Interviewer: How does a nanobody grip helices that mix greasy side chains with charged ones, bordered by acidic loops? That is the problem at this site on an AAA+ lid domain-containing ATPase protein from Euteleostomi.

The target reads: MGQREQILKLILENESVDHSVNLVDVSRETDGFSGSDLREMCRDAALLCVRDFVHAQNDSPTEDFIRPIHQSDLQKAVGKMKKSKMAGGHGGLLHAALD

The starting nanobody reads: EVQLQASGGGLVQAGGSLRLSCAASGRITSDNIMAWFRQAPGKEREFVTAILLADGSTSYTDSVKGRFTISRDNAKNTVYLEMNSLKPEDTAVYYCATPELLGGGGRFRRGGGAYWGQGTQVTVSS

Predicted complex (target, then binder):
């Protein structure tokens, strides 16, 4: 809980993140996630920004081609990670919480 | 780290075809993208095309749509750019790139969290 929030802050400290992102809420939604799960989740959120660049209709990229990470990106990434953990079938590392 | 190696450039007559390759070494995850950019003399680098490695989704700048095709071979960590119906306006150095997703910004600008290959020169004569 508190450690997961700190890990999320460290993972994202050098990333372009929208100011409205609430990592406390993300940490609450990620009970049982390991540090590596949290990093993969944040990578998935960043990937959504990259996908928007690929799907973008605009043709005038500037210095900031790829948009900041928003709360919705993190929420989608949380959902994807939860589905992946359920589908893993190996008993996973679900009990490898950072508490 | 990721190293990208672009090849396949050359001199071709207008209307001709070329196939560029971008081979990646090092760790590229299958859910990232690979993109091609080009830079003509005296101009800023411009986006050409990209492919999402996980599902093969593609995007093309309007000036190349219908003439260029990007594809992937994930087993070889390689992306290809088939260029058909080439025009003199396509003359440029072509660069492949992949963003570093958590490496400081995830951007396709120099020094901004992307890996860039060496360019390969494409010259289209009239």
């Amino acid at each position: 809980m508190g450690q997961r929030e700190q890990i999320l802050k460290l993972i994202l400290e050098n990333e372009s993140v929208d100011h409205s992102v609430n990592l406390v809420d993300v940490s609450r939604e990620t009970d049982g996630f390991s540090g590596s799960d949290l990093r993969e989740m944040c990578r998935d959120a960043a990937l959504l920004c990259v996908r928007d660049f690929v799907h973008a209709q605009n043709d005038s990229p500037t210095e900031d081609f790829i948009r900041p990470i928003h709360q919705s990106d993190l929420q989608k990434a949380v959902g994807k990670m939860k589905k992946s953990k359920m589908a893993g079938g190996h008993g996973g590392l679900l009990h490898a919480a950072l508490d | 780290e990721v190293q990208l190696q672009a090849s396949g450039g050359g001199l071709v007559q207008a209307g001709g075809s070329l196939r560029l390759s971008c081979a990646a070494s090092g760790r590229i995850t299958s859910d990232n993208i690979m993109a091609w950019f080009r830079q003509a003399p005296g101009k800023e680098r411009e986006f050409v095309t990209a492919i999402l490695l996980a599902d093969g989704s593609t995007s093309y700048t309007d000036s190349v749509k219908g003439r260029f095709t990007i594809s992937r071979d994930n087993a070889k960590n390689t992306v290809y750019l088939e260029m058909n119906s080439l025009k003199p306006e396509d003359t440029a150095v072509y660069y492949c790139a992949t963003p570093e997703l958590l490496g400081g910004g995830g951007r396709f600008r120099r020094g901004g969290g992307a890996y860039w290959g060496q360019g390969t020169q494409v010259t289209v004569s009239s």

Designer: It has to cover nonpolar surface while leaving nearby charges with partners or water. Every structure here is a model, and every effect on binding is calculated, not measured. Numbering runs sequentially along each chain, without an antibody scheme. All swaps are in the binder, and the parent is the best design so far.

Interviewer: What does Asn32Tyr/Ala50Ser do?

Designer: Predicted binding is weaker. Asn32 in CDR1 grazes target Leu47, and Ala50 in CDR2 grazes target Val54. The variant has no reliable placement, so crowding by tyrosine or serine's polarity beside valine are only possible explanations.

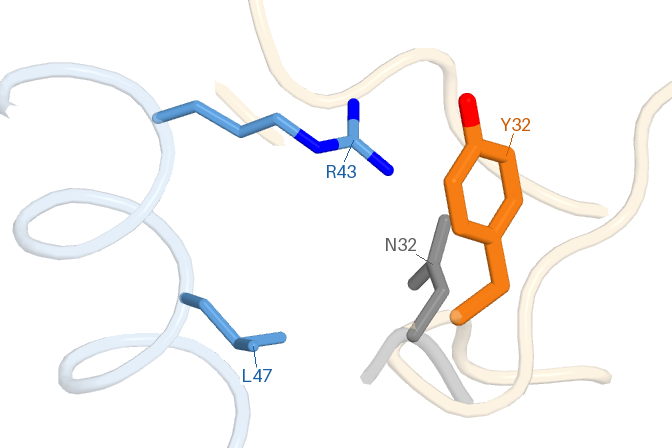
Asn32Tyr near target Arg43 and Leu47, with the old side chain gray, the new orange and target residues blue. Each close-up shows one of several predicted models, with close polar atoms joined by dashes; the text follows the consensus of the predictions, so the two can differ.

Interviewer: And Leu102Val/Arg107Asn, in CDR3?

Designer: The pair is predicted to be tolerated, with little change, so the parent stays. Leu102 lies against target Glu15, Cys42 and Arg43, while Arg107 hydrogen-bonds to target Ser16. Whether the shorter replacements keep those contacts is unknown, because the pose is uncertain.

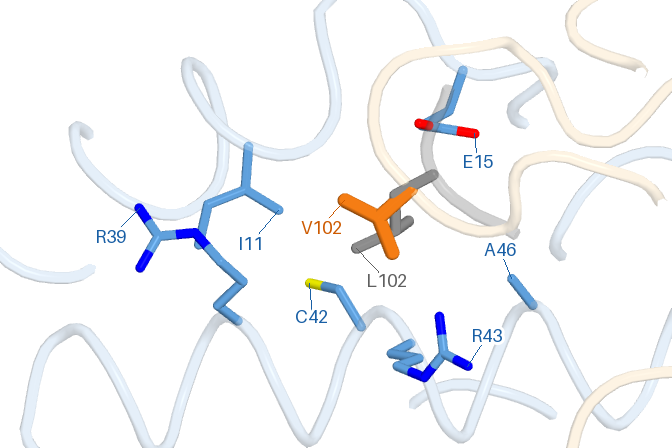
Leu102Val with target Glu15, Cys42 and Arg43.

Interviewer: What about Ile33Val/Gly105Ala?

Designer: Predicted binding is essentially unchanged, and neither swap is kept. In CDR1, valine retains isoleucine's contacts with target Val50 and Val54 but loses Phe53. Ala105 brushes target Asn14, without glycine's backbone hydrogen bond to Glu15. Neither lost contact seems indispensable.

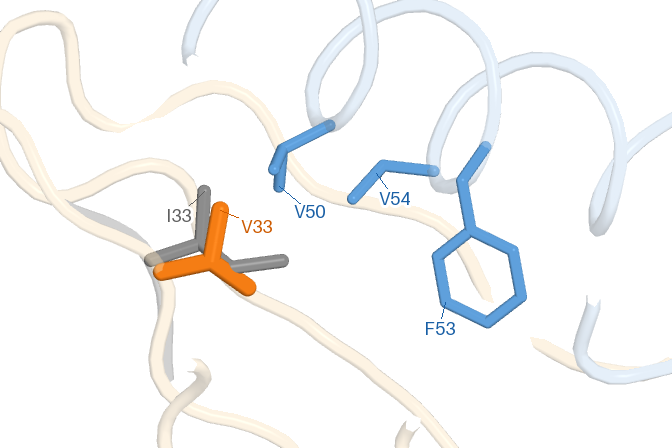
Ile33Val with target Val50, Phe53 and Val54.

Interviewer: How does Ser59Asp/Leu101Tyr fare?

Designer: It is predicted to be damaging. Ser59 in CDR2 rests on target Val54, and Leu101 in CDR3 on target Arg43 and Leu47. No dependable pose emerges, but a charge beside valine could be costly, as could a rigid ring replacing leucine.

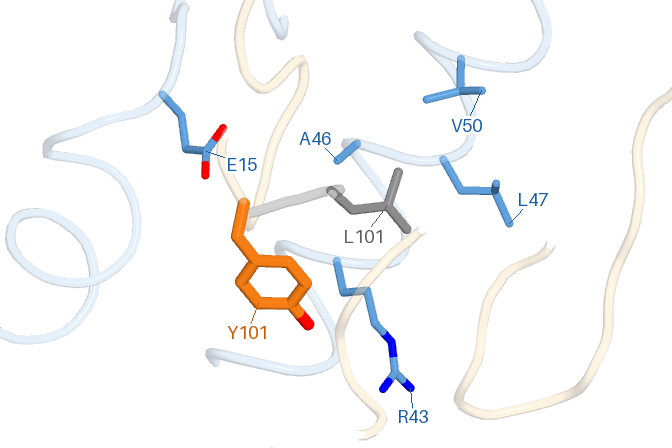
Leu101Tyr with target Arg43, Ala46 and Leu47.

Interviewer: What happens with Ser57Trp/Gly103His?

Designer: Predicted binding weakens. Ser57 in CDR2 only skims target Val54 and His55, while Gly103's backbone hydrogen-bonds to target Glu15. Both swaps put rings where there was little bulk. They may not fit, though the variant's position is unresolved.

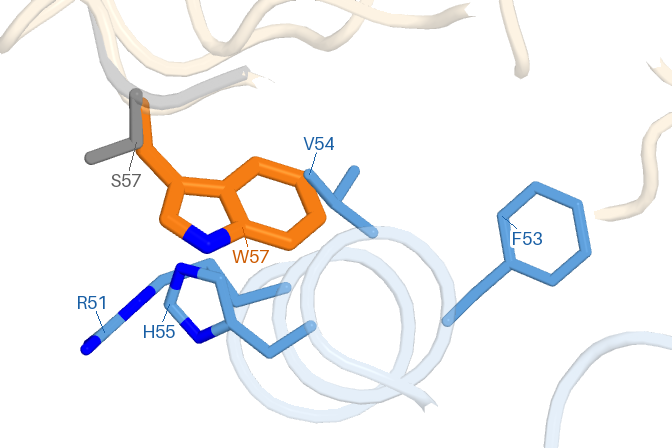
Ser57Trp overlaid on the parent's pose, with target Val54 and His55.

Interviewer: And Leu101Phe/Leu102Phe?

Designer: These are predicted to be damaging together. The leucines cover the target around Cys42, Arg43 and Leu47. Phenylalanine is also greasy, but broader and flatter, so shape may matter here. The model cannot place the rings with confidence.

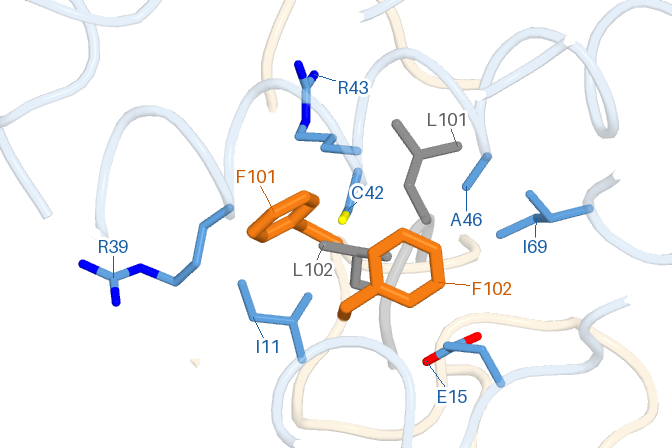
Leu101Phe/Leu102Phe with target Glu15, Cys42 and Arg43.

Interviewer: What comes of Asp31Phe/Phe108Leu?

Designer: Weaker predicted binding. Asp31 in CDR1 forms a salt bridge with target Arg43 and touches Leu47, though it sits near the like-charged Asp44. Phe108 in CDR3 leans on target Ile66. Losing the charge or that ring could matter, but no trustworthy pose distinguishes them.

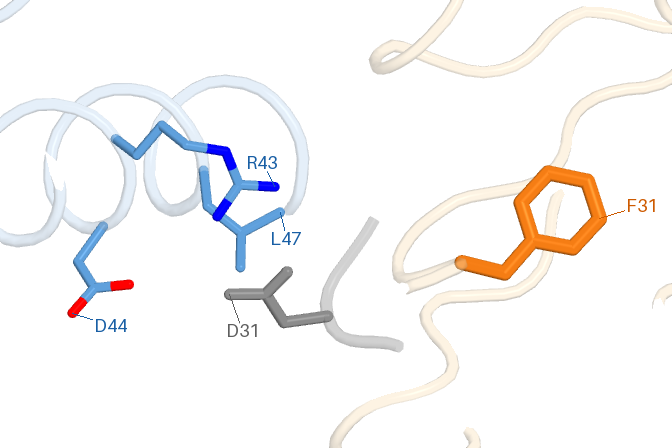
Asp31Phe overlaid on the parent's pose, with target Arg43, Asp44 and Leu47.

Interviewer: How about Leu102Phe/Phe108Trp?

Designer: The combination is predicted to be damaging. It enlarges the side chains facing target Cys42 and Ile66, and the docking becomes uncertain. Leu102Phe has now appeared in two setbacks, although never alone.

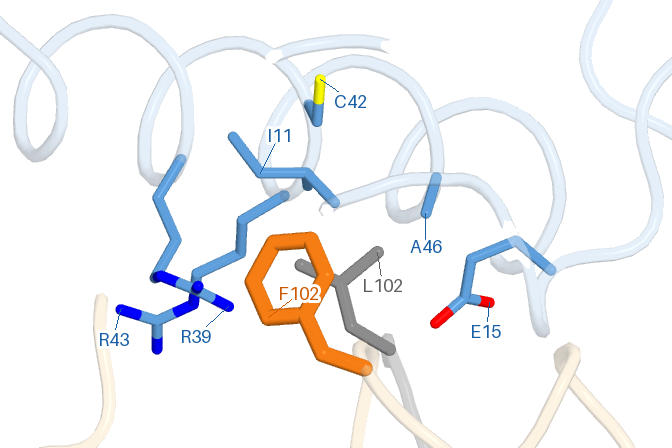
Leu102Phe with target Ile11, Cys42 and Arg43.

Interviewer: And Gly105Ser/Phe108Ile?

Designer: Predicted binding is weaker, with no settled pose. Gly105's backbone bond to target Glu15 seemed dispensable earlier, which casts suspicion on replacing the ring against target Ile66. Smaller and larger replacements there have both accompanied losses, so phenylalanine may fit best.

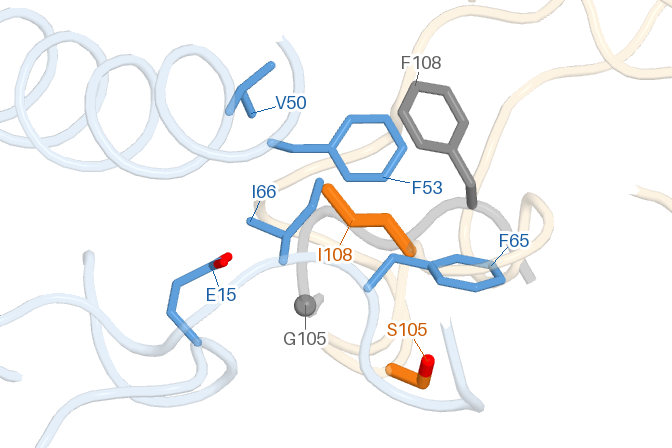
Gly105Ser/Phe108Ile overlaid on the parent's pose, with target Glu15 and Ile66.

Interviewer: What does Thr29Glu/Leu52Trp do?

Designer: It is predicted to be tolerated, about level with the parent, which stays. Glu29 in CDR1 still lies against target Arg43, trading threonine's hydrogen bond for a salt bridge. Trp52 in CDR2 meets target Arg51, as leucine does. An exposed salt bridge competes with water, perhaps explaining the lack of gain.

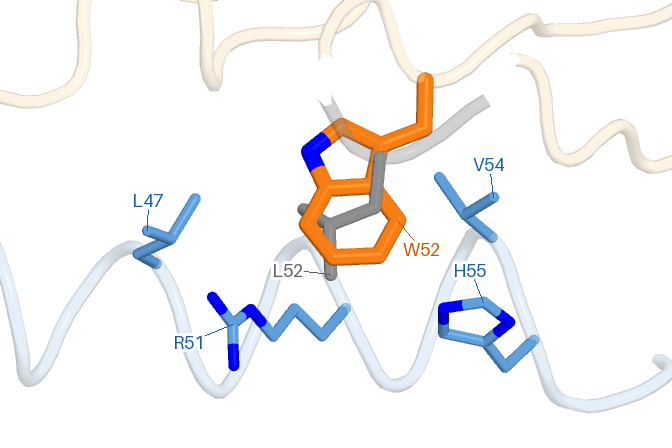
Leu52Trp with target Arg51, Val54 and His55.

Interviewer: What about Ile33Ala/Ser59Leu?

Designer: Predicted binding is stronger, and this becomes the parent. Ala33 gives up isoleucine's hold, merely grazing target Val50. Leu59 extends beyond serine's contact with target Val54 to Phe53, Gln57 and Pro61. The binder shifts, bringing its framework Phe37 against target Glu63, its Phe47 against Pro61, and its Leu52 against His55. Leucine plausibly suits this greasy patch, but alanine may permit the shift, so neither gets sole credit.

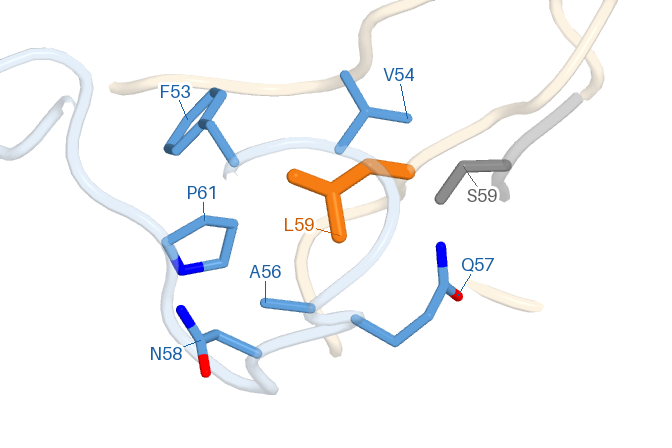
Ser59Leu with target Phe53, Val54, Gln57 and Pro61.

Interviewer: How does Gly103Leu/Arg110Ile fare?

Designer: It is predicted to be severely damaging. Gly103's backbone bonds to target Glu15, whereas Arg110, also in CDR3, has no lasting contact. Glycine allows backbone angles that leucine disfavors, so the loop may be distorted, though no credible pose confirms that.

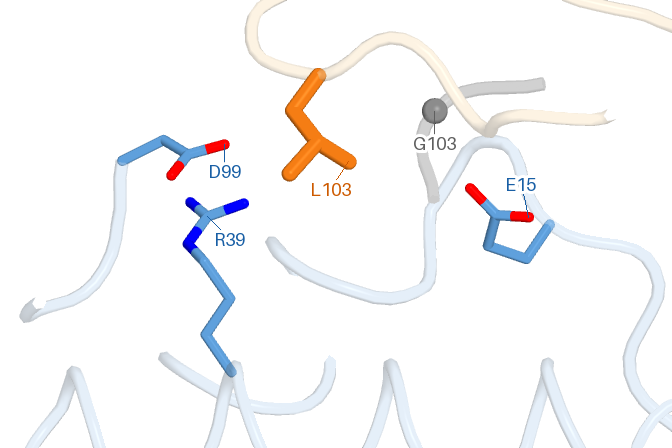
Gly103Leu overlaid on the parent's pose, with target Glu15 and Arg39.

Interviewer: And Leu101Tyr/Leu102Ser?

Designer: Predicted binding is far weaker. Leu101 meets target Arg43 and Leu47, and Leu102 now reaches Ile11 as well as Glu15, Cys42 and Arg43. The variant cannot be placed reliably, but serine would probably leave nonpolar surface uncovered, and tyrosine may fit poorly.

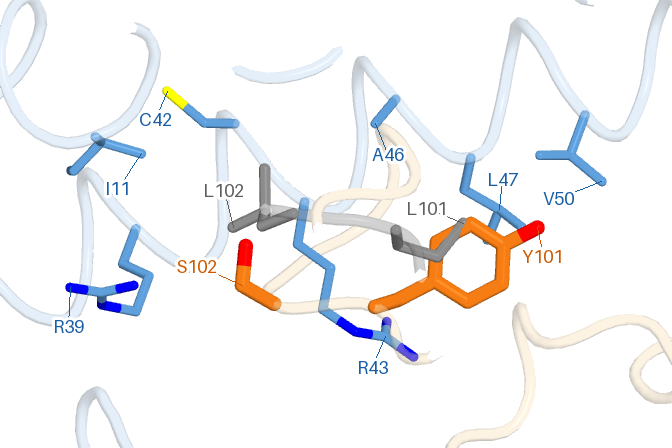
Leu101Tyr/Leu102Ser overlaid on the parent's pose, with target Ile11, Cys42, Arg43 and Leu47.

Interviewer: What follows from Ser57Ala/Gly103Leu?

Designer: Much weaker predicted binding, and an unresolved pose. Alanine lacks the hydroxyl with which Ser57 now hydrogen-bonds to target His55. Gly103Leu again disturbs a position bonded to target Glu15. Its recurrence in large losses makes it a suspect, without clearing its partners.

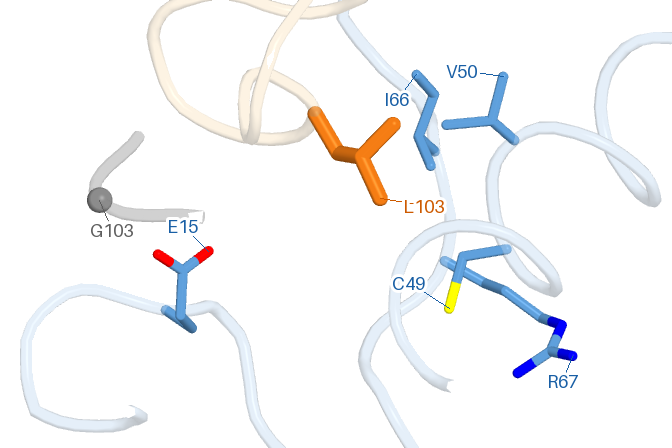
Gly103Leu overlaid on the parent's pose, with target Glu15, Val50 and Ile66.

Interviewer: What about Gly104Leu/Gly106Pro?

Designer: This is predicted to be highly damaging. Gly104's backbone hydrogen-bonds to target Glu15, and Gly106 brushes Glu15, Val50 and Ile66. Leucine adds bulk and proline locks the backbone, possibly preventing the bend CDR3 needs. The new arrangement is uncertain.

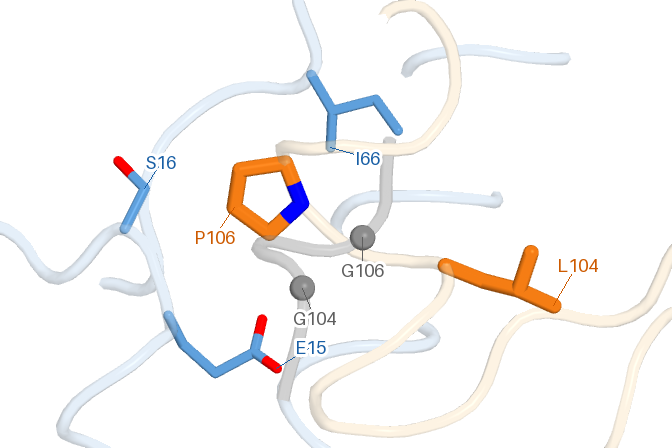
Gly104Leu/Gly106Pro with target Glu15, Ser16 and Ile66.

Interviewer: And Thr29Ser/Arg110Glu?

Designer: The pair is predicted to be advantageous and is carried forward. In this pose neither position holds the target steadily, before or after, and Gly104 loses its backbone bond to target Glu15. The contacts do not explain the gain.

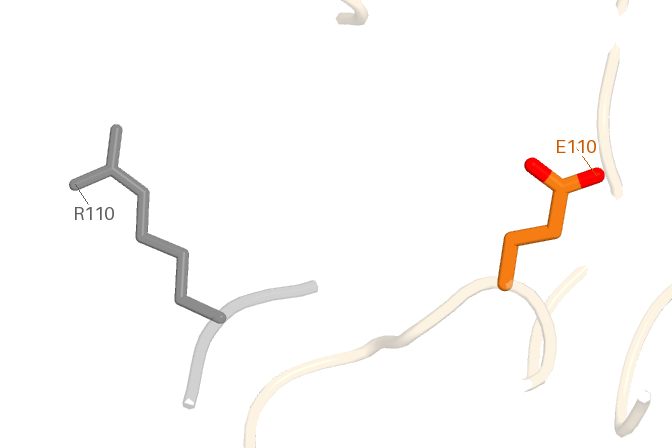
Arg110Glu with the old binder overlaid on the new pose and no target residue close enough to draw.

Interviewer: What does Gly105Lys/Arg107Ala do?

Designer: Predicted binding is weaker, so the parent stays. Lys105, like glycine, only skims target Asn14. Arg107 lightly touches target Asp64 and Ile66, while alanine grazes Val50 and Ile66. Removing a positive charge near an acidic loop might hurt, but such faint contacts settle little.

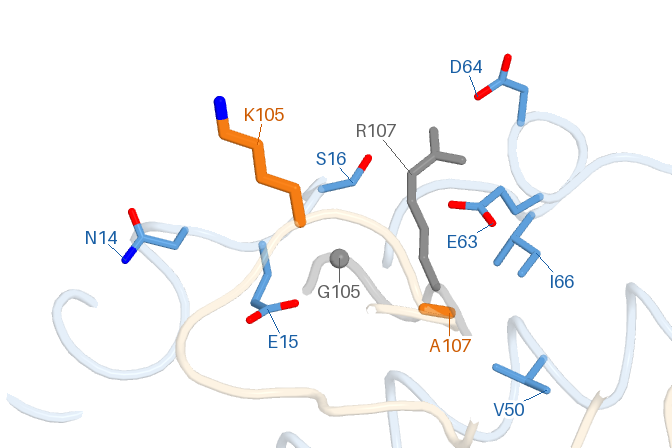
Gly105Lys/Arg107Ala with target Asn14, Val50, Asp64 and Ile66.

Interviewer: How about Arg27Tyr/Gly106Asp?

Designer: Predicted binding is stronger, making this the parent. Position 27 in CDR1 has no stable contact either way. Asp106 trades glycine's brush with target Glu15 for a spot near the like-charged Glu63, and Phe108 loses contact with target Val50. None of that accounts for the improvement.

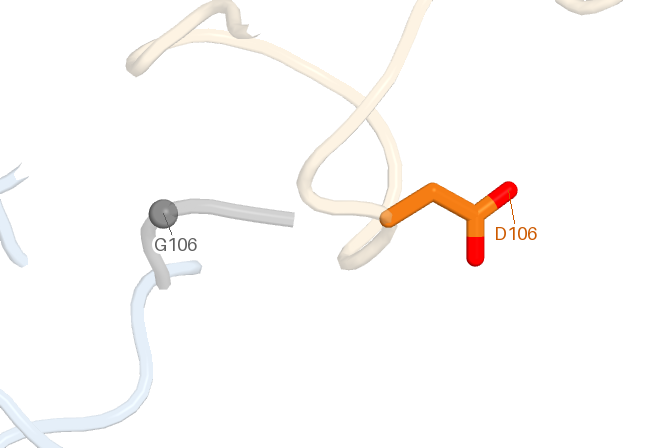
Gly106Asp with the old binder overlaid on the new pose and no target residue within drawing range.

Interviewer: And Thr58Ala/Arg107Lys?

Designer: It is predicted to be very damaging. Thr58 in CDR2 makes a backbone hydrogen bond to target Gln57, whereas alanine just grazes Val54 and Asn58. Arg107 now lies along target Ile66 and hydrogen-bonds to its backbone, while lysine holds nothing steadily. The binder shifts, gaining contacts from Phe108 to target Val50 and Arg109 to Asp64, but its Asn32, Phe37 and Phe47 lose target Leu47, Glu63 and Phe53, respectively. Positive charge alone may not replace arginine's flat, hydrogen-bonding tip, though Thr58Ala could also be responsible.

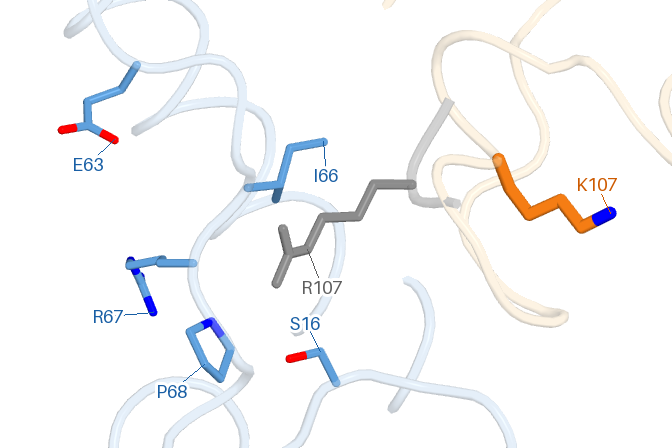
Arg107Lys with target Glu63, Ile66 and Arg67.

Interviewer: Which design comes out best overall?

Designer: The one carrying Arg27Tyr/Thr29Ser/Ile33Ala/Ser59Leu/Gly106Asp/Arg110Glu. Its predicted binding is far stronger than the start's, with a confidently modelled interface.

Its sequence is: EVQLQASGGGLVQAGGSLRLSCAASGYISSDNAMAWFRQAPGKEREFVTAILLADGSTLYTDSVKGRFTISRDNAKNTVYLEMNSLKPEDTAVYYCATPELLGGGDRFREGGGAYWGQGTQVTVSS

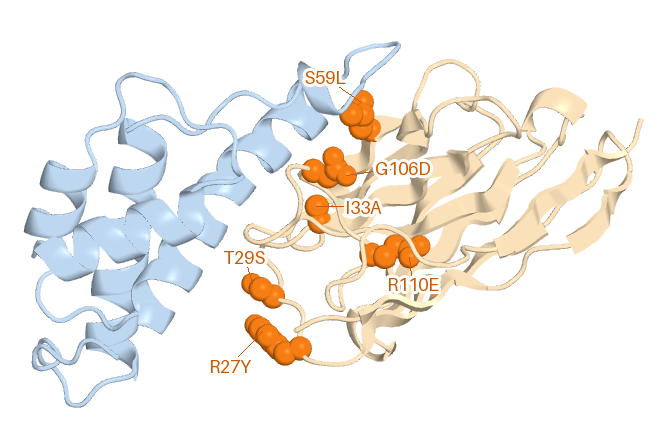
The final complex, with the target pale blue, the binder pale orange and side chains that differ from the start as orange spheres.

Interviewer: So what does this target want from a binder?

Designer: The predictions favor nonpolar cover around target Phe53, Val54 and Pro61, supplied by binder Leu59 and Phe47, with a small residue at 33. They also favor leucines at binder 101 and 102, which end up against target Glu15, Cys42 and Arg43, and Ile11 and Arg39, respectively. Binder Arg107 and Phe108 hold target Ile66.

Polar contacts complete the modelled interface. Binder Asp55 and Ser57 hydrogen-bond to target His55, and Thr58's backbone to Gln57. Binder Asp31 pairs with target Lys80, and binder Lys65 with target Asp59.

The predictions favor avoiding rings at binder 101 and 102, bulk at 103 and 104, proline at 106, and replacements for Thr58, Arg107 or Phe108. Because every swap came with a partner, these preferences remain inferences.